The nanobody covers a patch on UreE, a urease accessory protein from Bacillota that belongs to a family of nickel-handling chaperones. The patch joins strand edges to neighboring loops. Small and nonpolar side chains make up much of it, with exposed backbone, a few acidic groups and a lysine close by. Both the structures and the verdicts below come from computer prediction; nothing here has been measured at the bench.

Target sequence: MILCEKILGSMADPAFADCQADYVEIEWHEAYKRLHQKTTGSGLEIGIRLDTDILTRGLREGDILWQDDNWVIAVTIPPCEAIVIDVDAAHPDMVAKVCYELGNKHAALLWGETEMQFVTPYNEPTLQLLNKLHGVTACKKLVKFNFDKSISSTVSSHTH

Starting nanobody: QVQLVESGGGLVQPGGSLRLSCVASGFTVGDYYMNWFRQAPGKEREFVAGVYRYGSDGYYADSVKGRFTVSRDDAKNTVYLQMNSLKPEDTGVYYCKRPGFVGEPNLWGQGTQVTVSS

This is the structural model for those sequences.
């Protein structure tokens, strides 16, 4: 079993652009965990044991966890079901209402393309609640999360 | 059978533009990191640009940032390289590349010639 203890770089880094690649899938809600046991796309068993910095940084698409010569293991975070939330520009006060309702549910919240658009992980009760709000349109969509756009302080739930 | 075929190269004046295409067959281009490389005569092959799997986000070598844009059209199973503000140092053969898995070589196209000259 291969043990991965740090992030070596990125698939987006020119230094790794000519490497062969194997992938390990990390779901978005797992990205902030320090410890993982995974099987790669090629069938390799790996352990991931990261430093506490990962609790705030998170694993990201393209993170390289291991390298052997011209061959790497890279993180892939597949698109997931989300709610894309559009607030009508005629009702800008509803931005505060959307953020309050999602904050009250402890939902992860990210910026969309504009200051009037937001993204949150899919939850059917949340979708139904948002679509009852005046000036707000919410739809279920398959989305690749960009955690650099996170509004919430914590992306994943945590219990001791 | 998996294959990559580049096209769209040619002769262009400095400051001009070209759009390169890389058509994939035998696999879905959106499932992979897709890269563009180039090679000038007598020089080593160098990275130019790439696009993330599962998305349209691009990443670029410093020498082409702001001038080149990579994109992908999943319906046509094609990767594009839009090259603007071309310079003589951009001259070379441009290759499209898909990463191989462990034990498999990277997949390369045969290349398309780009010449930037007065």
């Amino acid at each position: 079993m291969i043990l991965c203890e740090k992030i070596l770089g990125s698939m987006a880094d020119p230094a790794f652009a000519d490497c062969q690649a194997d992938y390990v899938e990390i779901e978005w809600h797992e990205a902030y965990k320090r410890l993982h046991q995974k099987t790669t796309g090629s069938g390799l068993e790996i352990g991931i044991r990261l430093d506490t910095d990962i609790l705030t940084r998170g694993l990201r698409e393209g993170d390289i966890l291991w390298q052997d010569d011209n061959w790497v293991i890279a993180v892939t975070i597949p698109p997931c079901e989300a709610i894309v939330i559009d607030v009508d520009a005629a009702h800008p006060d509803m931005v505060a209402k959307v953020c309050y309702e999602l904050g009250n549910k402890h939902a992860a919240l990210l910026w969309g393309e504009t200051e009037m658009q937001f993204v949150t992980p899919y939850n059917e009760p949340t979708l139904q609640l948002l679509n009852k709000l005046h000036g707000v349109t919410a739809c279920k969509k398959l989305v690749k999360f960009n955690f650099d756009k996170s509004i919430s302080s914590t992306v994943s739930s945590h219990t001791h | 059978q998996v294959q990559l075929v580049e096209s769209g190269g040619g002769l262009v004046q400095p400051g001009g533009s070209l759009r390169l295409s890389c058509v994939a067959s035998g696999f879905t281009v959106g499932d992979y990191y897709m890269n563009w490389f180039r090679q000038a005569p007598g020089k080593e092959r160098e990275f130019v640009a790439g696009v993330y799997r599962y998305g349209s986000d691009g990443y670029y070598a410093d020498s082409v940032k702001g001038r080149f844009t990579v994109s992908r059209d999943d319906a046509k199973n094609t990767v594009y390289l839009q090259m603007n503000s071309l310079k003589p140092e951009d001259t070379g053969v441009y290759y499209c590349k898909r990463p191989g898995f462990v034990g498999e070589p990277n997949l390369w196209g045969q290349g398309t010639q780009v010449t930037v000259s007065s």

Numbering is sequential along each chain. In the starting model, binder residues Y33 and N35 (CDR1), Y52, R53, Y54 and Y59 (CDR2) and K97 to N106 (CDR3) meet the target, helped by framework residues F37 and F47, which lie against target A17, with F47 also on P14. Each design is compared with the running best, and only one that comes out ahead replaces it.

### Design 1

Y59W + V102T + N106A comes out far behind the running best in the prediction, with no reliable placement on the target. Before replacement, Y59 lies against target A12, V102 against D22 and W71, and the N106 side chain hydrogen-bonds to D18 and its backbone. T102 may suit W71 less well because it is more polar than valine.

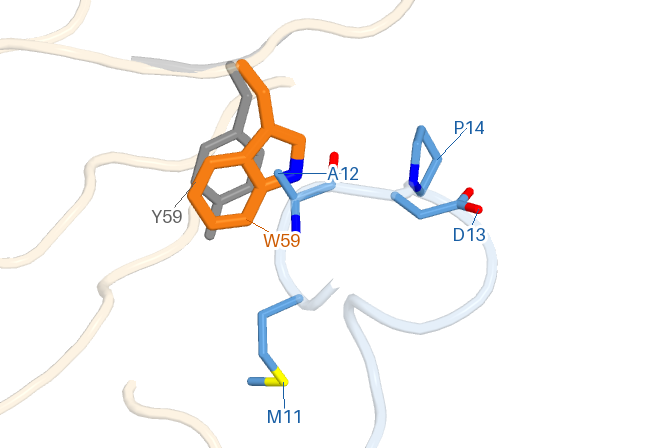
Y59W, with the old side chain in gray, the new one in orange and target residues M11, A12, D13 and P14 in blue, laid onto the earlier design's pose. In every panel, a dashed line is a polar contact in that particular model; some don't hold up in repeat predictions, and the text doesn't count them.

### Design 2

Y33L + Y54W + Y59M is computed to be strongly unfavorable, and the model cannot settle on a pose. Y33 touches target M11, Y23 and E61, and its side chain hydrogen-bonds to E61 and to the backbone of G62; Y54 rests on P78 and P79, and Y59 on A12. A likely cost is L33, a nonpolar side chain beside acidic E61.

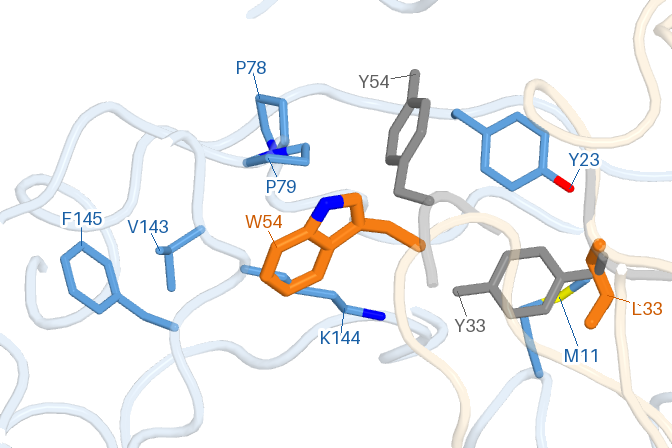
Y54W and Y33L near target residues M11, Y23, P78, P79 and K144, laid onto the earlier design's pose.

### Design 3

Y33L + N35R + P105A also falls far behind, again without a dependable pose. The N35 side chain hydrogen-bonds to the backbone of target A17, while P105, in CDR3, only grazes Q20. R35 is much larger than asparagine and charged, which may be hard to fit beside A17. The three replacements cannot be separated.

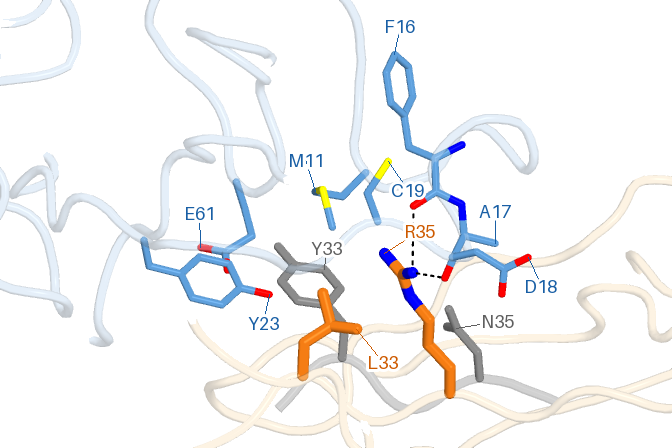
Y33L and N35R near target residues M11, A17, D18, Y23 and E61.

### Design 4

With Y59I + V102Y + E104Y, the prediction is far worse than for the running best, and the complex is not placed with confidence. V102 sits on target D22 and W71; the backbone of E104 hydrogen-bonds to Q20; Y59 covers A12. Y102 is far bulkier than valine, so crowding against W71 is a plausible cause.

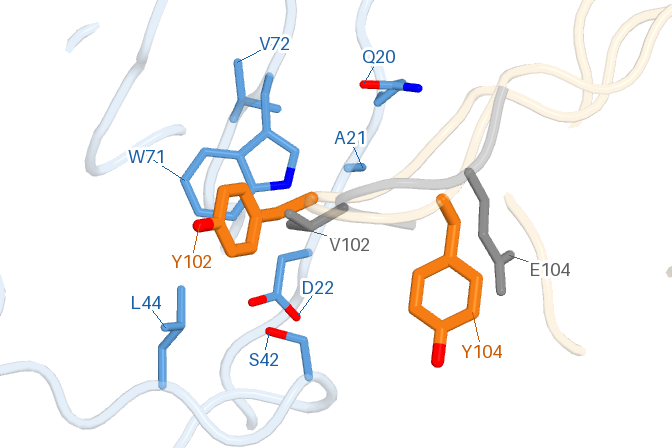
V102Y and E104Y near target residues Q20, D22, S42 and W71, laid onto the earlier design's pose.

### Design 5

N35R + Y59D + F101P is computed to be highly unfavorable, with no trustworthy pose. The contacts at stake are N35 with the backbone of target A17, Y59 with A12, and F101 with Y23. Proline restricts the backbone, so P101 may disturb the shape of CDR3.

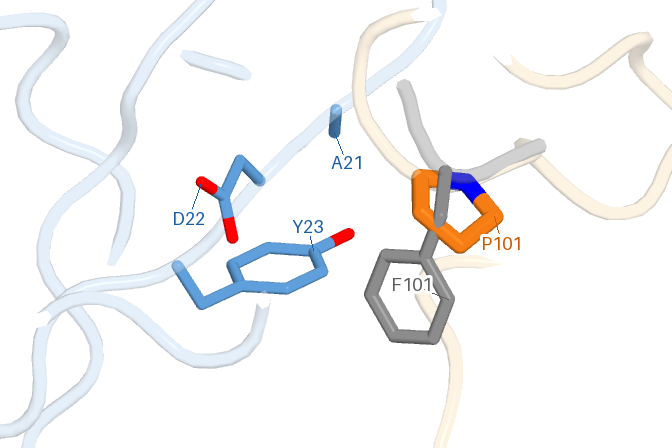
F101P near target residues A21, D22 and Y23, laid onto the earlier design's pose.

### Design 6

R53Y + Y59S + G100A lands far behind the running best, its pose unresolved. R53 lies on target Y23 and its backbone hydrogen-bonds to K144; G100 pairs backbone to backbone with A21; Y59 meets A12. Even the small side chain of A100 may intrude where glycine lets the two backbones approach.

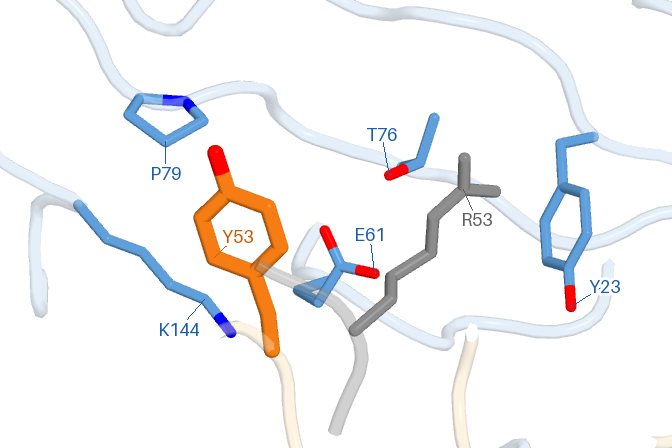
R53Y near target residues Y23, E61, T76 and K144, laid onto the earlier design's pose.

### Design 7

Y33V + Y52S + G100N is another large step down in the prediction, and no pose can be relied on. Y33 and Y52 both contact target E61, Y52 also covers A12, and G100 holds the backbone of A21. S52 is much smaller than tyrosine and probably covers less of this surface.

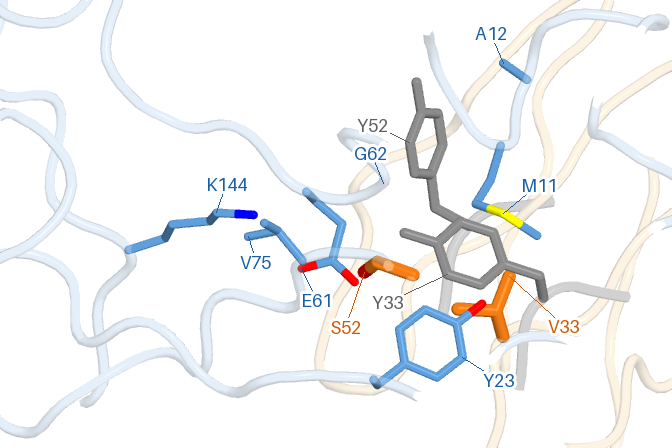
Y33V and Y52S near target residues M11, A12, Y23, E61 and G62.

### Design 8

Y52W + V102N + E104Y comes out far behind, although this time the model does place the binder. W52 keeps target A12 and E61 and adds M11 and G62. Y104 retains the backbone hydrogen bond to Q20, and K97 gains a salt bridge with D18. Against that, N102 leaves D22 and W71 for S42, and N106 loses its hydrogen bond to the D18 side chain. Polar N102 may be a poor substitute for valine near W71, but the contacts do not fully account for so large a drop.

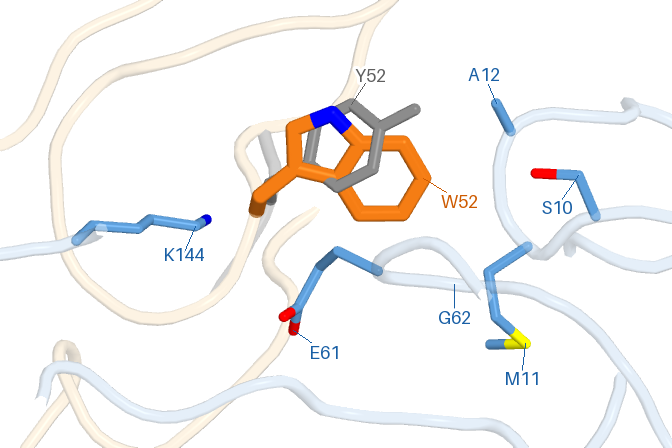
Y52W near target residues S10, M11, A12, E61 and G62.

### Design 9

Y33V + Y52F + Y59N is computed to be far less favorable than the running best, with no confident placement. F52 keeps the aromatic ring that Y52 sets against target A12 and E61, so the loss may lie elsewhere: V33 puts a nonpolar group near E61. Y59N, at the position facing A12, could contribute too.

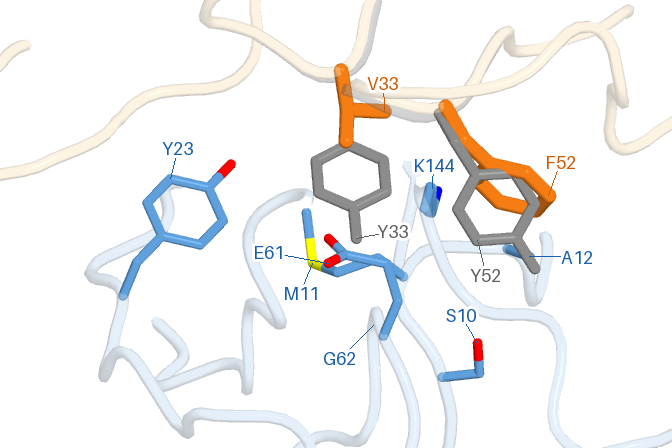
Y33V and Y52F near target residues M11, A12, Y23, E61 and G62, laid onto the earlier design's pose.

### Design 10

R53M + Y54G + F101R comes out ahead in the prediction, by a clear margin, and becomes the running best. M53 and R101 both stay on target Y23, though the backbone bond from position 53 to K144 is lost, and G54 gives up P78 and P79. Elsewhere, D57 (CDR2) gains a hydrogen bond to N146, and the K97 side chain now reaches the backbone of D18 and lies against that residue, while N106 loses its bond to the D18 side chain. The closer approach of positive K97 to negative D18 may help; the share of each replacement is unknown.

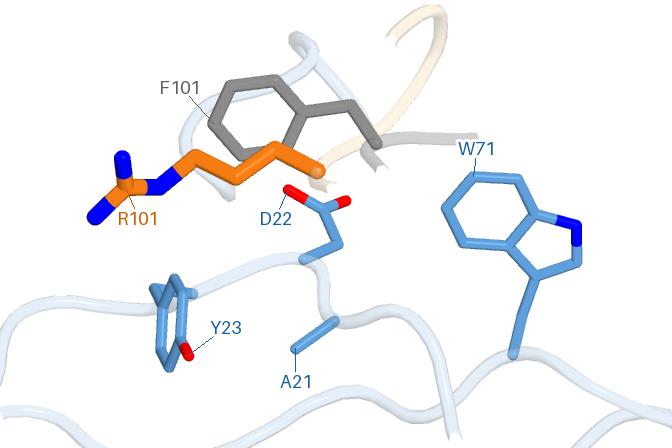
F101R near target residues A21, D22, Y23 and W71.

### Design 11

Y33R + G55W + Y59Q, built on the new running best, drops far behind it. The binder shifts. The R33 side chain hydrogen-bonds to the backbone of target M11 and touches A17, W55 meets E61, and Q59 covers A12 and P14. Lost are the bonds from D57 to N146, from K97 to the backbone of D18, and from G100 to A21. Two much larger side chains, R33 and W55, may push the loops out of place.

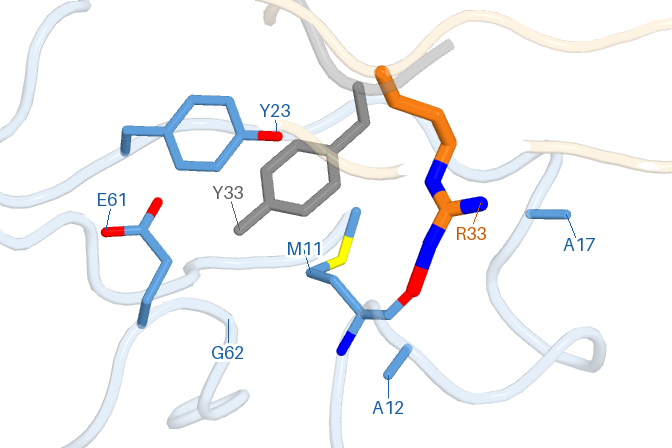
Y33R near target residues M11, A12, A17, Y23 and E61.

### Design 12

M53H + P99V + E104L is computed to be far behind the running best. H53 trades target Y23 for hydrogen bonds to E61 and T76 and a backbone bond to K144, and D57 now lies on N146. V99, like P99, makes only light contact. However, L104 loses the backbone bond to Q20, N35 lets go of A17, and K97 loses its contact with D18 and its bond to that residue's backbone. The new polar contacts probably do not repay these losses.

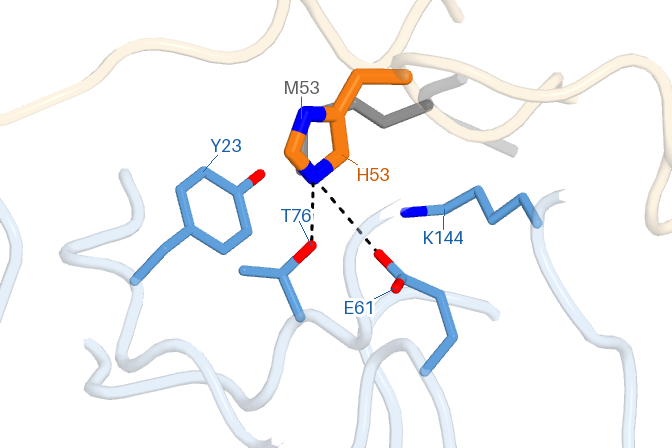
M53H near target residues Y23, E61, T76 and K144.

### Design 13

Y33K + G100Y + N106Q falls a long way behind, with no usable pose. In the running best, Y33 still bonds to target E61 and G62, G100 pairs with A21, and N106 only skims D18, C19 and Q20. Y100 would place a large ring where glycine has no side chain, a plausible source of crowding.

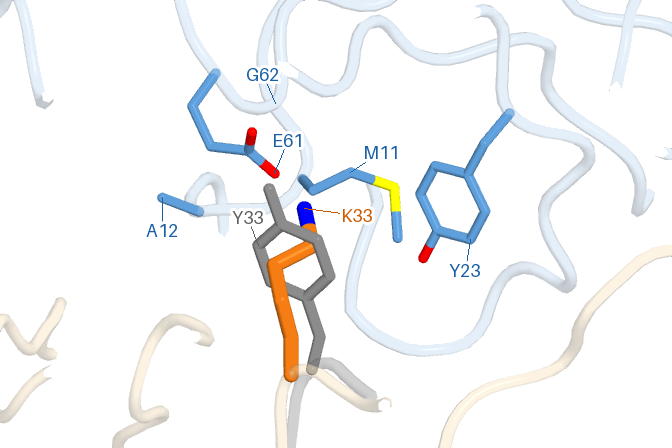
Y33K near target residues M11, A12, Y23, E61 and G62, laid onto the earlier design's pose.

### Design 14

K97Q + P99E + E104D is far worse in the prediction, and the binder takes up a different pose in which none of the three positions holds a steady contact. K97 had formed a salt bridge with target D18 and bonds to the backbone of A17 and D18. Q97 has no positive charge to offer D18, which probably matters, though P99E and E104D may contribute.

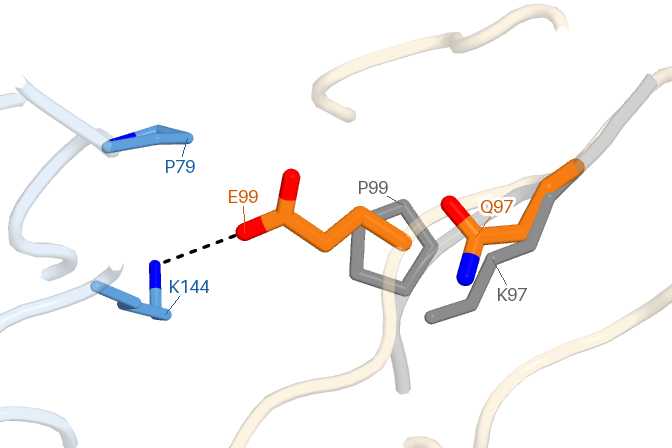
K97Q and P99E near target residues P79 and K144, with the old binder laid onto the new pose.

### Design 15

Y33N + S56N + P99I comes out clearly ahead and becomes the running best. N33 only brushes target M11 and Y23, giving up the bonds to E61 and G62, and position 56 (CDR2) makes no steady contact before or after. I99 lightly touches M11, A17 and C19, a mostly nonpolar setting that may suit it. M53 now also reaches T76, D57 lies on N146, and V102 pairs with the backbone of A21. In exchange, Y52 leaves A12, K97 loses its bond to A17, and V102 leaves S42.

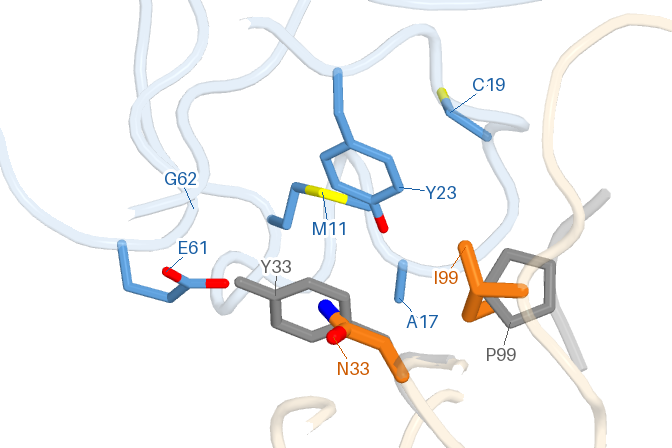
Y33N and P99I near target residues M11, A17, C19, Y23 and E61.

### Design 16

Y59L + V102E + G103D, tested against that new running best, comes out far behind, and its pose is not credible. V102 had joined the backbone of target A21 and covered D22 and W71; G103 barely met Q20, and Y59 lay on A12. E102 would bring a negative charge close to acidic D22, a likely source of repulsion.

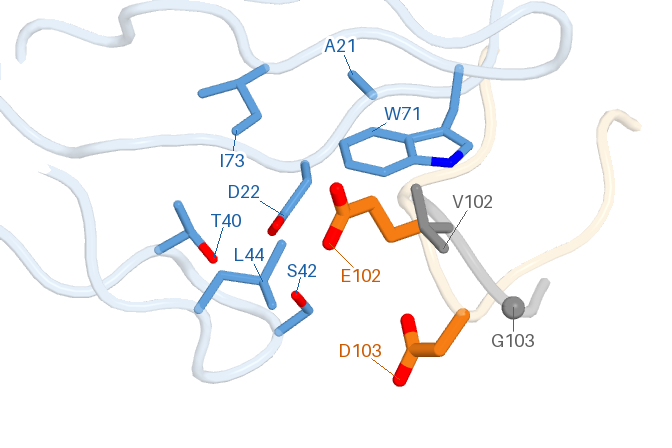
V102E and G103D near target residues A21, D22, S42 and W71, laid onto the earlier design's pose.

### The overall best

Design 15 is the overall best. It carries Y33N, R53M, Y54G, S56N, P99I and F101R, and is predicted to be far better than the start.

Final nanobody: QVQLVESGGGLVQPGGSLRLSCVASGFTVGDYNMNWFRQAPGKEREFVAGVYMGGNDGYYADSVKGRFTVSRDDAKNTVYLQMNSLKPEDTGVYYCKRIGRVGEPNLWGQGTQVTVSS

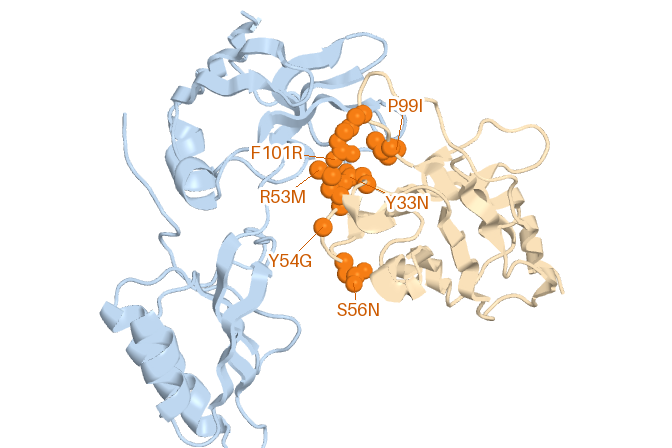
The whole final complex, with the target in pale blue, the binder in pale orange and the side chains that differ from the start as orange spheres.

### What this target wants from a binder

The predictions favor a positive side chain at binder position 97, facing target D18; its one replacement, glutamine, fell far behind in company with two others. At 102 they favor a compact nonpolar residue on D22 and W71: threonine, tyrosine, asparagine and glutamate all went with large losses. Glycine at 100, beside the backbone of A21, and asparagine at 35, bonding to the backbone of A17, look worth keeping.

Tyrosine at 59, over A12, was never replaced without a large loss, whether by nonpolar, polar or acidic residues, and tyrosine at 52 has a similar record. Since these replacements always came in groups, that is a caution and not proof. E104 is also best left alone, although its contact with Q20 runs through the backbone.

Some positions have more room. Asparagine is accepted at 33, where leucine, valine, arginine and lysine accompanied failures. Methionine at 53 and arginine at 101 both hold Y23, glycine is accepted at 54, and isoleucine at 99 suits its light nonpolar contacts. What to avoid, on this evidence, is added bulk at glycine 100 or negative charge near D18 and D22.